# Designing a minibinder against CheD

An arginine reaches from a loop of CheD, a probable chemoreceptor glutamine deamidase from bacteria, offering a binder a positively charged tip on a long, flexible stem. Elsewhere the site mixes hydrophobic, aromatic and charged side chains.

Target sequence: MDEVVRIGIAEYAVSQKPIILRTAGLGSCVGVIIYDQERGLSSMAHVMLPDSTISRNIALEIGKFADTAVVELARRLRQSGAIRLRAKIAGGAQMFQFKYEHESMRIGERNIAAVKLALRKANVPLVAEDVGGTNGRTIEFHSQTGRLVIRTVNVGTLEI

Starting design, a helical minibinder of 88 residues: MIFNGLYELVKRAEGLDTEEERDNFVDLLFYILKLLEKKAKTKEDLAQFKLGQAFVAKTEANKSKEAFEKEKKEFVKNYEKLEKEFSQ

The two are predicted to dock like this:
Amino acid sequence: MDEVVRIGIAEYAVSQKPIILRTAGLGSCVGVIIYDQERGLSSMAHVMLPDSTISRNIALEIGKFADTAVVELARRLRQSGAIRLRAKIAGGAQMFQFKYEHESMRIGERNIAAVKLALRKANVPLVAEDVGGTNGRTIEFHSQTGRLVIRTVNVGTLEI
Amino acid sequence: MIFNGLYELVKRAEGLDTEEERDNFVDLLFYILKLLEKKAKTKEDLAQFKLGQAFVAKTEANKSKEAFEKEKKEFVKNYEKLEKEFSQ
């Protein structure tokens, strides 16, 4: 059984060995995987907010924001010798639907857009995604297969 | 009216048992306040914005769960009072 590393909200991890990266509680948050399968390099961030403009200490909050998390994951993998980075993402659900809700309250959509923008800026191709909707997700990335297993509340299991 | 979503988020906040969970929640509220700041036009909007700012400031100053629950109750009470005052 491969080692399972659990990533909490606003956290991130990078691995150079066979591993299963797992995070739960993806409501409006986006799970971001960046990996180089041939080199056995993988990473995951549990992104909570779209951009770091509100950060009081970016060094302690790198995984929290789309802009800082994506940059850091790509940087760490490239420093470890990654040549062909790929990305997969999941999450960004709209968890609250209040009457007369202002459009700015759609944090999930903002997170999805911010992660995609950050991936484009980092030159990391997004090769698969399962985003949006209204249901929470738990995900596991299997570094040896490159598969992302997604369990969506009230929906079931999907692999991408 | 534009702050109703923020009000509902605070009112329904439960199970924030660790300081990290509370910090993440407060950061979300601060982000929302920044997005809505330029859209706050009416006297009611501005008063509600100030209540949100006070909540964030007070819960950042004292990160204990006891302080968070106290400020949550005060925020909900004051927000509902403002709505009654402006609906007349």
């Amino acid at each position: 059984m491969d080692e399972v590393v659990r990533i909490g909200i606003a956290e991130y991890a990078v691995s150079q060995k066979p591993i299963i990266l797992r995070t739960a509680g993806l409501g409006s948050c986006v799970g971001v995987i960046i990996y180089d399968q041939e080199r056995g390099l993988s990473s995951m961030a549990h992104v909570m907010l779209p951009d770091s403009t509100i950060s009081r200490n970016i060094a302690l909050e790198i995984g929290k924001f789309a802009d800082t998390a994506v940059v850091e994951l790509a940087r760490r993998l490239r420093q470890s010798g990654a040549i062909r980075l790929r990305a997969k993402i999941a999450g960004g659900a709209q968890m609250f639907q209040f009457k007369y809700e202002h459009e700015s309250m759609r944090i999930g959509e903002r997170n999805i857009a911010a992660v995609k923008l950050a991936l484009r800026k980092a030159n990391v191709p997004l090769v698969a995604e399962d985003v949006g909707g209204t249901n929470g997700r738990t995900i596991e990335f299997h570094s040896q297969t490159g598969r992302l297993v997604i369990r969506t509340v009230n929906v079931g299991t999907l692999e991408i | 009216m534009i702050f109703n979503g923020l009000y509902e988020l605070v009112k329904r906040a439960e199970g924030l048992d660790t300081e990290e969970e509370r910090d993440n929640f407060v950061d979300l509220l601060f982000y929302i306040l920044k997005l809505l700041e330029k859209k706050a036009k009416t006297k009611e909007d501005l008063a509600q914005f100030k209540l949100g700012q006070a909540f964030v400031a007070k819960t950042e100053a004292n990160k204990s769960k006891e302080a968070f629950e106290k400020e949550k109750k005060e925020f909900v009470k004051n927000y509902e009072k403002l709505e009654k005052e402006f609906s007349q």

All structures and binding effects described here come from computational prediction, and none has been measured in a laboratory. Each round makes a mutation in the incumbent, the best design so far, and compares the result with it.

## The arginine loop and the histidine edge

Q: Round 1 makes Glu60Asp in the binder's third helix. What does a shorter acid do?

A: It is predicted to boost binding greatly, and this design becomes the incumbent. Both acids form a salt bridge with target Arg56, and binder Lys63 now lies near that arginine, a pairing of like charges. These contacts do not explain the gain, though aspartate may give up less flexibility in forming the bridge.

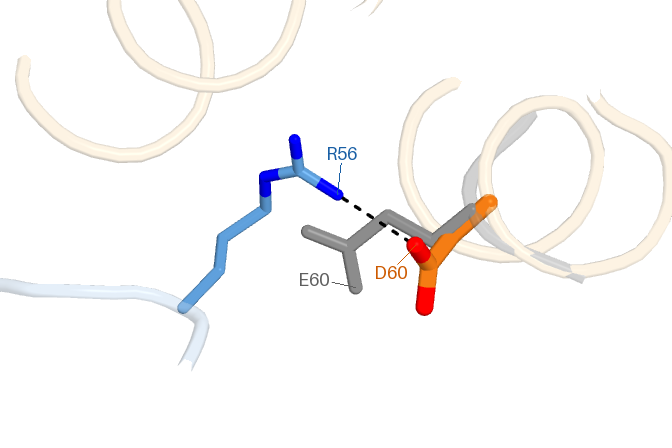
Binder Glu60Asp beside target Arg56, with the old side chain gray, the new one orange and the target's residue blue. Each close-up shows one of several predicted models, with close polar atoms joined by dashes; the discussion ignores those that don't recur across predictions.

Q: Round 2 puts Asp23Val in the second helix. How does a nonpolar branch compare with an acid?

A: It ranks worse, so Asp23 stays. The aspartate holds target Arg56 through a salt bridge and a backbone hydrogen bond, whereas valine only grazes target Lys64. Binder Val26 also loses contact with the arginine, suggesting that Asp23 helps position it.

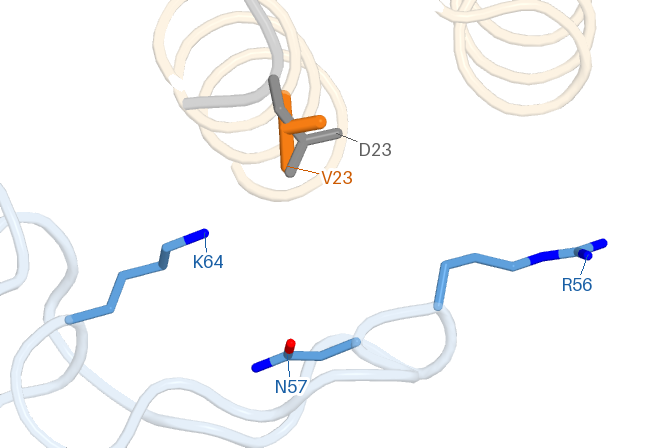
Binder Asp23Val with target Arg56, Asn57 and Lys64.

Q: What comes of Lys39Ile, farther along the second helix, in round 3?

A: It ranks about the same, and the incumbent keeps lysine. Either side chain rests against target His102, so the positive charge appears to offer little net benefit here.

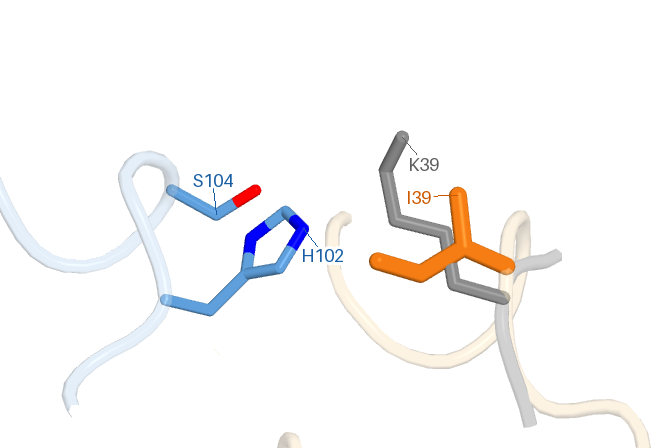
Binder Lys39Ile with target His102 and Ser104.

## The arginine loop and its hydrophobic neighbors

Q: Round 4 tries Asp60Gln. What happens with a neutral amide on the third helix?

A: The mutation is predicted to diminish binding and is dropped. The salt bridge to target Arg56 gives way to a glancing contact, and binder Asp23 and Val26 lose their hold on that residue too. The charge at position 60 probably keeps the arginine within reach of its other partners.

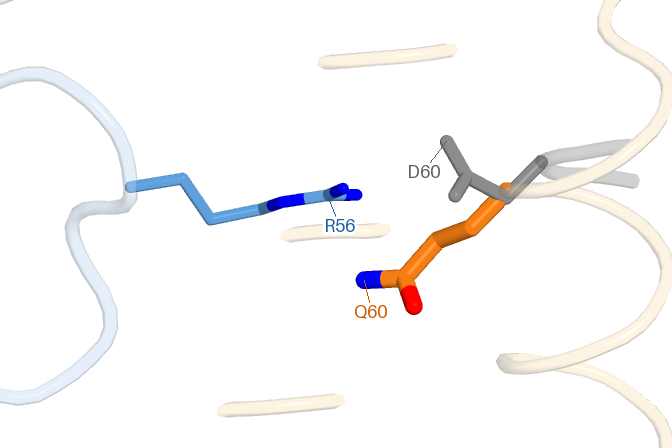
Binder Asp60Gln with target Arg56.

Q: Round 5 makes Tyr31Leu in the middle of the second helix. How does a smaller hydrophobic residue fare?

A: It ranks far worse, and Tyr31 remains. The tyrosine lies against target Leu49, Pro50, Ile54 and Ile107. With leucine, the binder cannot be placed reliably, so there are no new contacts to interpret. A broad ring may be needed to span this nonpolar patch.

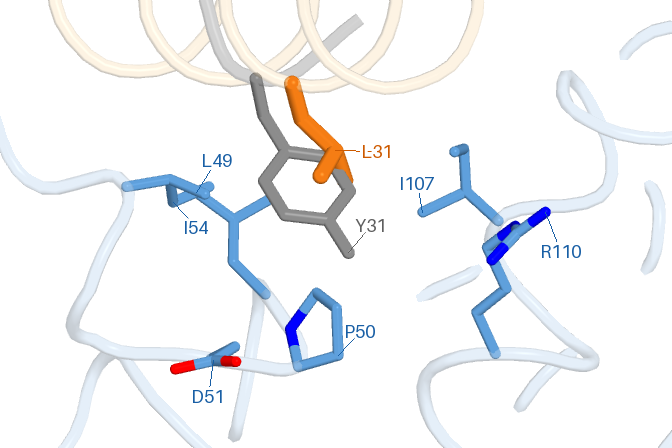
Binder Tyr31Leu with target Leu49, Pro50, Asp51, Ile54, Ile107 and Arg110.

Q: What does the added bulk of Val26Trp do on the second helix in round 6?

A: Predicted binding diminishes sharply, so valine is kept. Tryptophan touches target Arg56 as valine does, but binder Asp23 and Asp27 lose their salt bridges to it, and the backbone hydrogen bond from Asp23 disappears. The large ring likely crowds the arginine away from these acids.

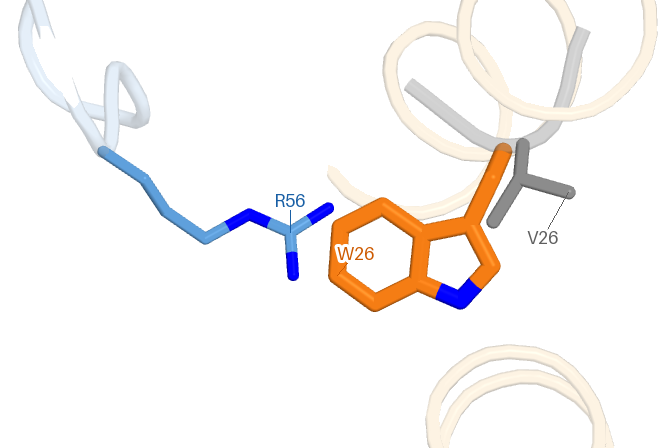
Binder Val26Trp with target Arg56.

Q: Round 7 tries Asp23Tyr. How does an aromatic residue fare at this position?

A: The design ranks far worse and is set aside. Tyrosine leans on target Arg56 and hydrogen bonds to target Glu61, but the aspartate's salt bridge and backbone hydrogen bond are gone. Binder Val26 and Phe30 also lose contact with the arginine. As with valine here, the likely cost is the missing acid.

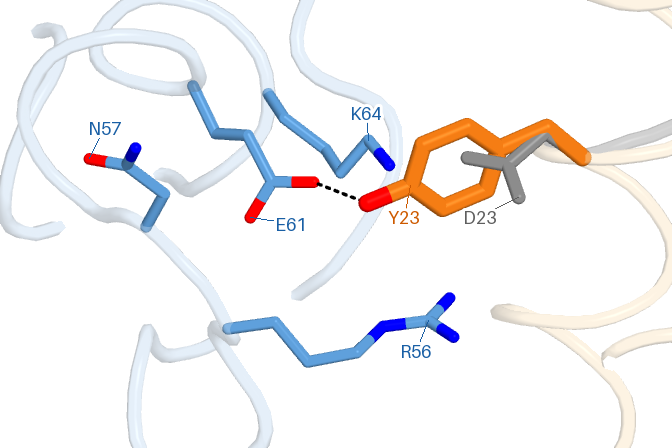
Binder Asp23Tyr with target Arg56, Asn57, Glu61 and Lys64.

## The phenylalanine and methionine patch

Q: Round 8 brings a charge into the first helix with Leu9Glu. What follows?

A: This variant ranks far worse, leaving the incumbent in place. Leucine nestles against target Phe98 and Met105, while the glutamate design yields no trustworthy bound arrangement. Burying a carboxylate against these greasy side chains would plausibly strip away its water without supplying a charged partner.

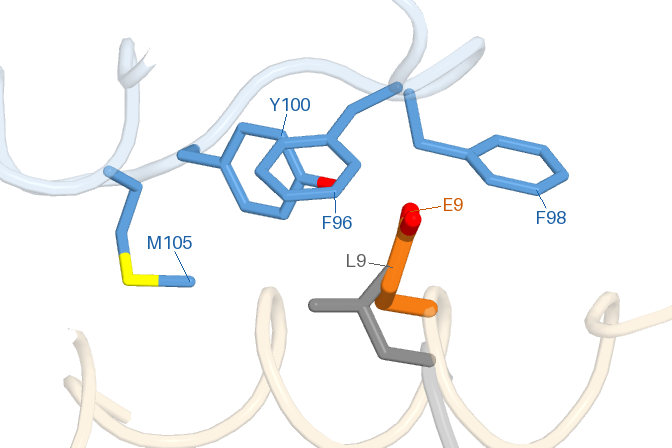
Binder Leu9Glu with target Phe96, Phe98, Tyr100 and Met105.

Q: One helical turn earlier, round 9 makes Gly5Val. What does adding a side chain do?

A: It is predicted to diminish binding, and glycine stays. Glycine only brushes target Phe98 and Met105, whereas valine sits against Phe98. Around it, binder Arg12 shifts from target Phe98 to Phe96, binder Leu36 replaces Ile32 against Met105, and binder Ile2 leaves target His102. The added volume seems to disturb the surrounding fit.

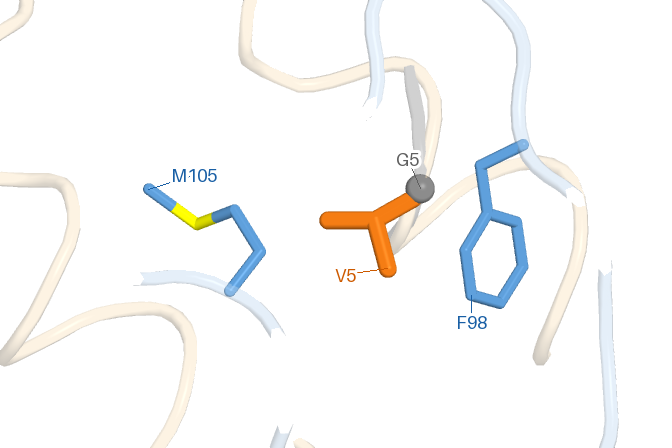
Binder Gly5Val with target Phe98 and Met105.

## The flanks of the interface

Q: Round 10 trims the binder's third helix with Val56Ala. How does it rank?

A: It ranks far worse and is not kept. Binder Val56 only skims target Arg56, and alanine has no stable contact with the target. Binder Asp23 loses its backbone hydrogen bond to the arginine, binder Val26 parts from it, and binder Arg12 leaves target Phe98. So faint a direct contact hardly explains the drop; the valine may instead brace neighboring binder residues.

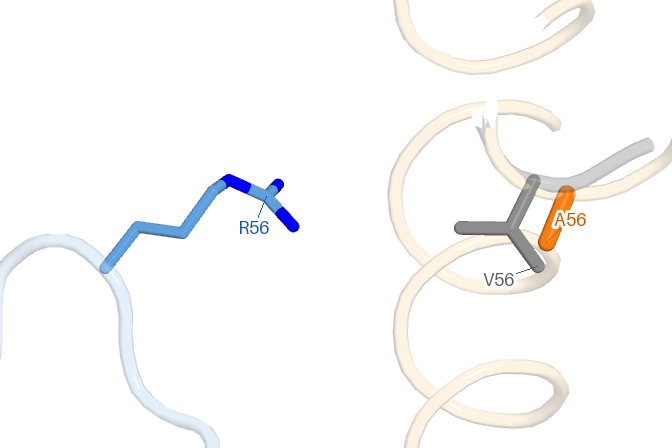
Binder Val56Ala with target Arg56.

Q: Back on the first helix, what does Gly5Trp do in round 11?

A: It ranks worse, so the incumbent stands. Tryptophan makes fuller contact with target Phe98 and Met105 than glycine does, but binder Ile2 and Leu36 come off target His102, and binder Arg12 comes off Phe98. Both replacements for Gly5 appear to gain local contact at their neighbors' expense.

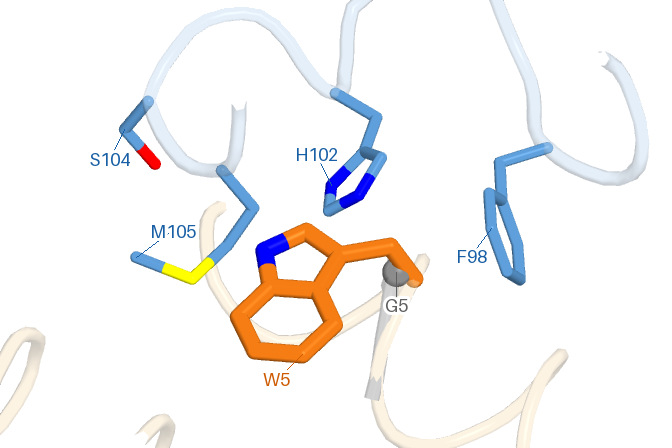
Binder Gly5Trp with target Phe98, His102, Ser104 and Met105.

Q: Round 12 reverses a charge on the second helix with Lys39Asp. What is the effect?

A: The mutation is predicted to boost binding and joins Asp60 in the incumbent. Where lysine simply rests against target His102, aspartate hydrogen bonds to it, and binder Leu36 gains contact with target Ser104. Since isoleucine makes little difference here, the benefit probably comes from the new polar interaction more than from removing the positive charge.

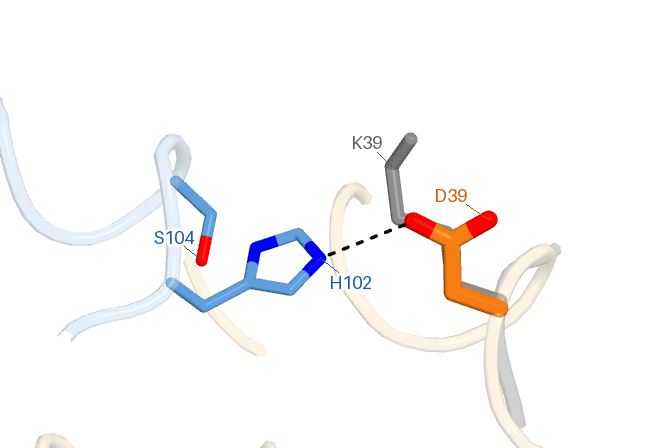
Binder Lys39Asp with target His102 and Ser104.

Q: How does Leu6Phe, on the first helix, fare in round 13?

A: It ranks better and is carried forward with Asp39 and Asp60. Both leucine and phenylalanine make only marginal contact with target Met105, although binder Tyr31 now also meets target Arg110. Direct contacts leave the gain unexplained; the ring may adjust how the binder's helices sit together.

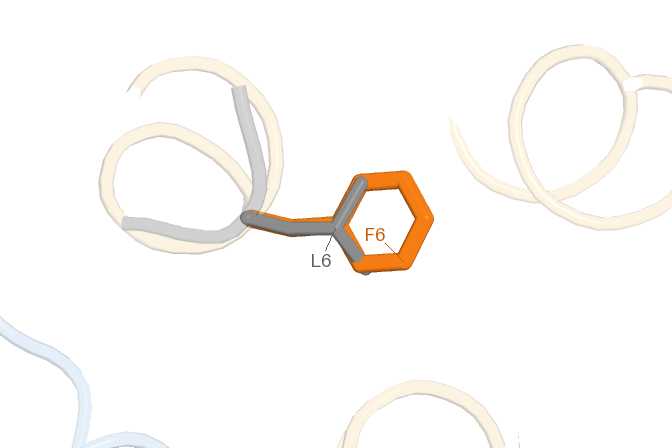
The old and new side chains of binder Leu6Phe.

## Where the second helix meets the arginine loop

Q: Round 14 exchanges an acid for a ring with Asp27Tyr. What happens?

A: Predicted binding diminishes greatly, and Asp27 is retained. Aspartate forms salt bridges with target Arg56 and Lys64, despite lying near target Glu61. Tyrosine contacts target Ile54, Glu61, Lys64 and Phe65, hydrogen bonding to Glu61 and the Ile54 backbone. These additions apparently cannot repay the lost bridges and the loop contacts forfeited by binder Asp23, Val26 and Phe30.

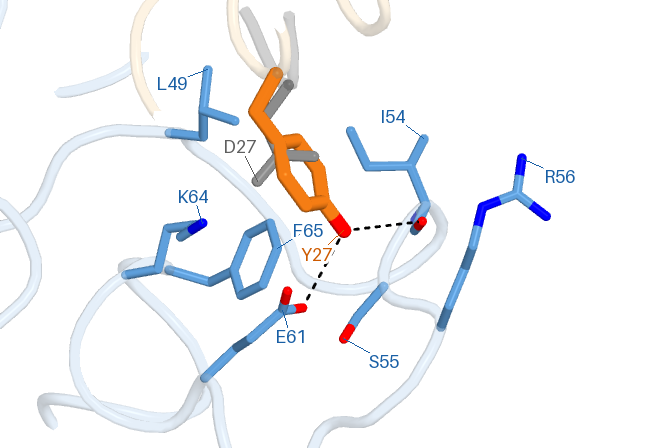
Binder Asp27Tyr with target residues including Ile54, Arg56, Glu61, Lys64 and Phe65.

Q: In round 15, how does Phe30Leu compare with the incumbent?

A: It ranks worse, so phenylalanine stays. The ring covers target Ile54, Ser55 and Arg56, while leucine scarcely reaches Ile54. Binder Tyr31 and Lys34 also slip off Ile54, and binder Val26 off Arg56. Despite new contacts nearby, leucine seems to offer too little surface to support the loop.

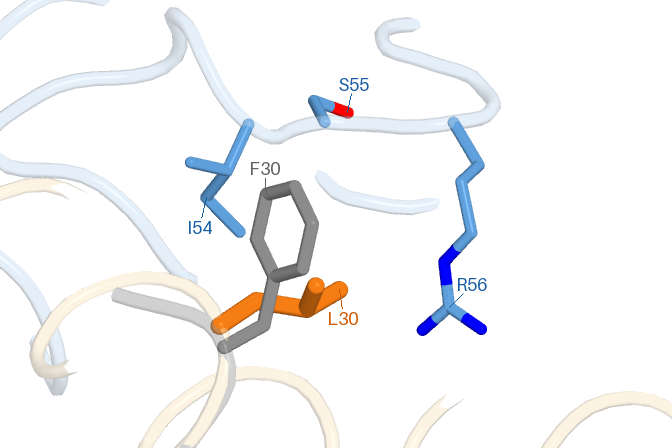
Binder Phe30Leu with target Ile54, Ser55 and Arg56.

Q: Round 16 makes Val26Asp. What does another acid on this helix do?

A: It is predicted to diminish binding and is not adopted. Valine lies against target Arg56, whereas aspartate finds no lasting target contact. Together with the tryptophan result, this suggests that the position suits a compact, nonpolar side chain.

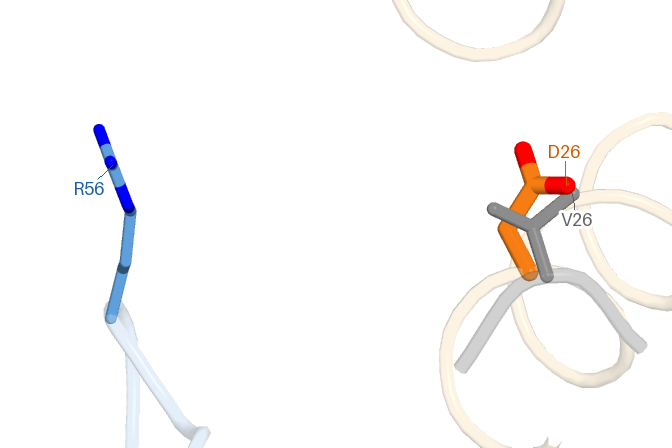
Binder Val26Asp with target Arg56.

## The whole interface

The best design is the incumbent from round 13, carrying Leu6Phe, Lys39Asp and Glu60Asp. It ranks far better than the start, and its interface is predicted with confidence.

Final sequence: MIFNGFYELVKRAEGLDTEEERDNFVDLLFYILKLLEKDAKTKEDLAQFKLGQAFVAKTDANKSKEAFEKEKKEFVKNYEKLEKEFSQ

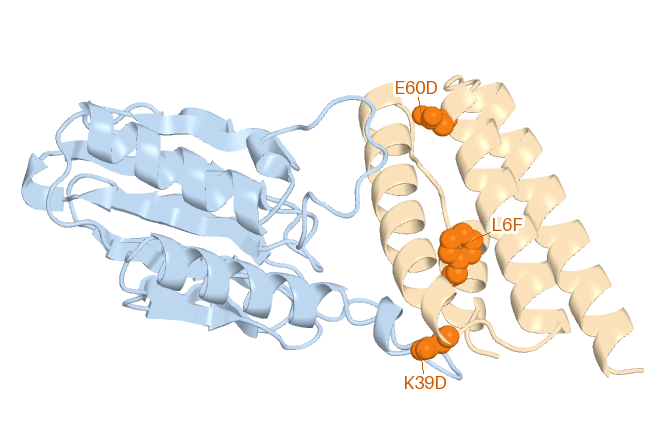
The final complex, with the target pale blue, the binder pale orange and the side chains that differ from the start as orange spheres.

The predictions favor a binder that surrounds target Arg56 with aspartates at positions 23, 27 and 60, with Asp27 also reaching target Lys64. Compact valines at binder positions 26 and 56 and a phenylalanine at 30 complete that setting. For the hydrophobic surfaces, they favor binder Tyr31 against target Leu49, Pro50, Ile54 and Ile107, and binder Leu9 against target Phe98 and Met105. They also prefer glycine at binder position 5, phenylalanine at 6, and an aspartate at 39 that can hydrogen bond to target His102.

They argue against replacing the acids around the arginine with neutral residues, adding bulk at binder positions 5 or 26, placing an acid at 9 or 26, and shrinking the side chains at 30, 31 or 56.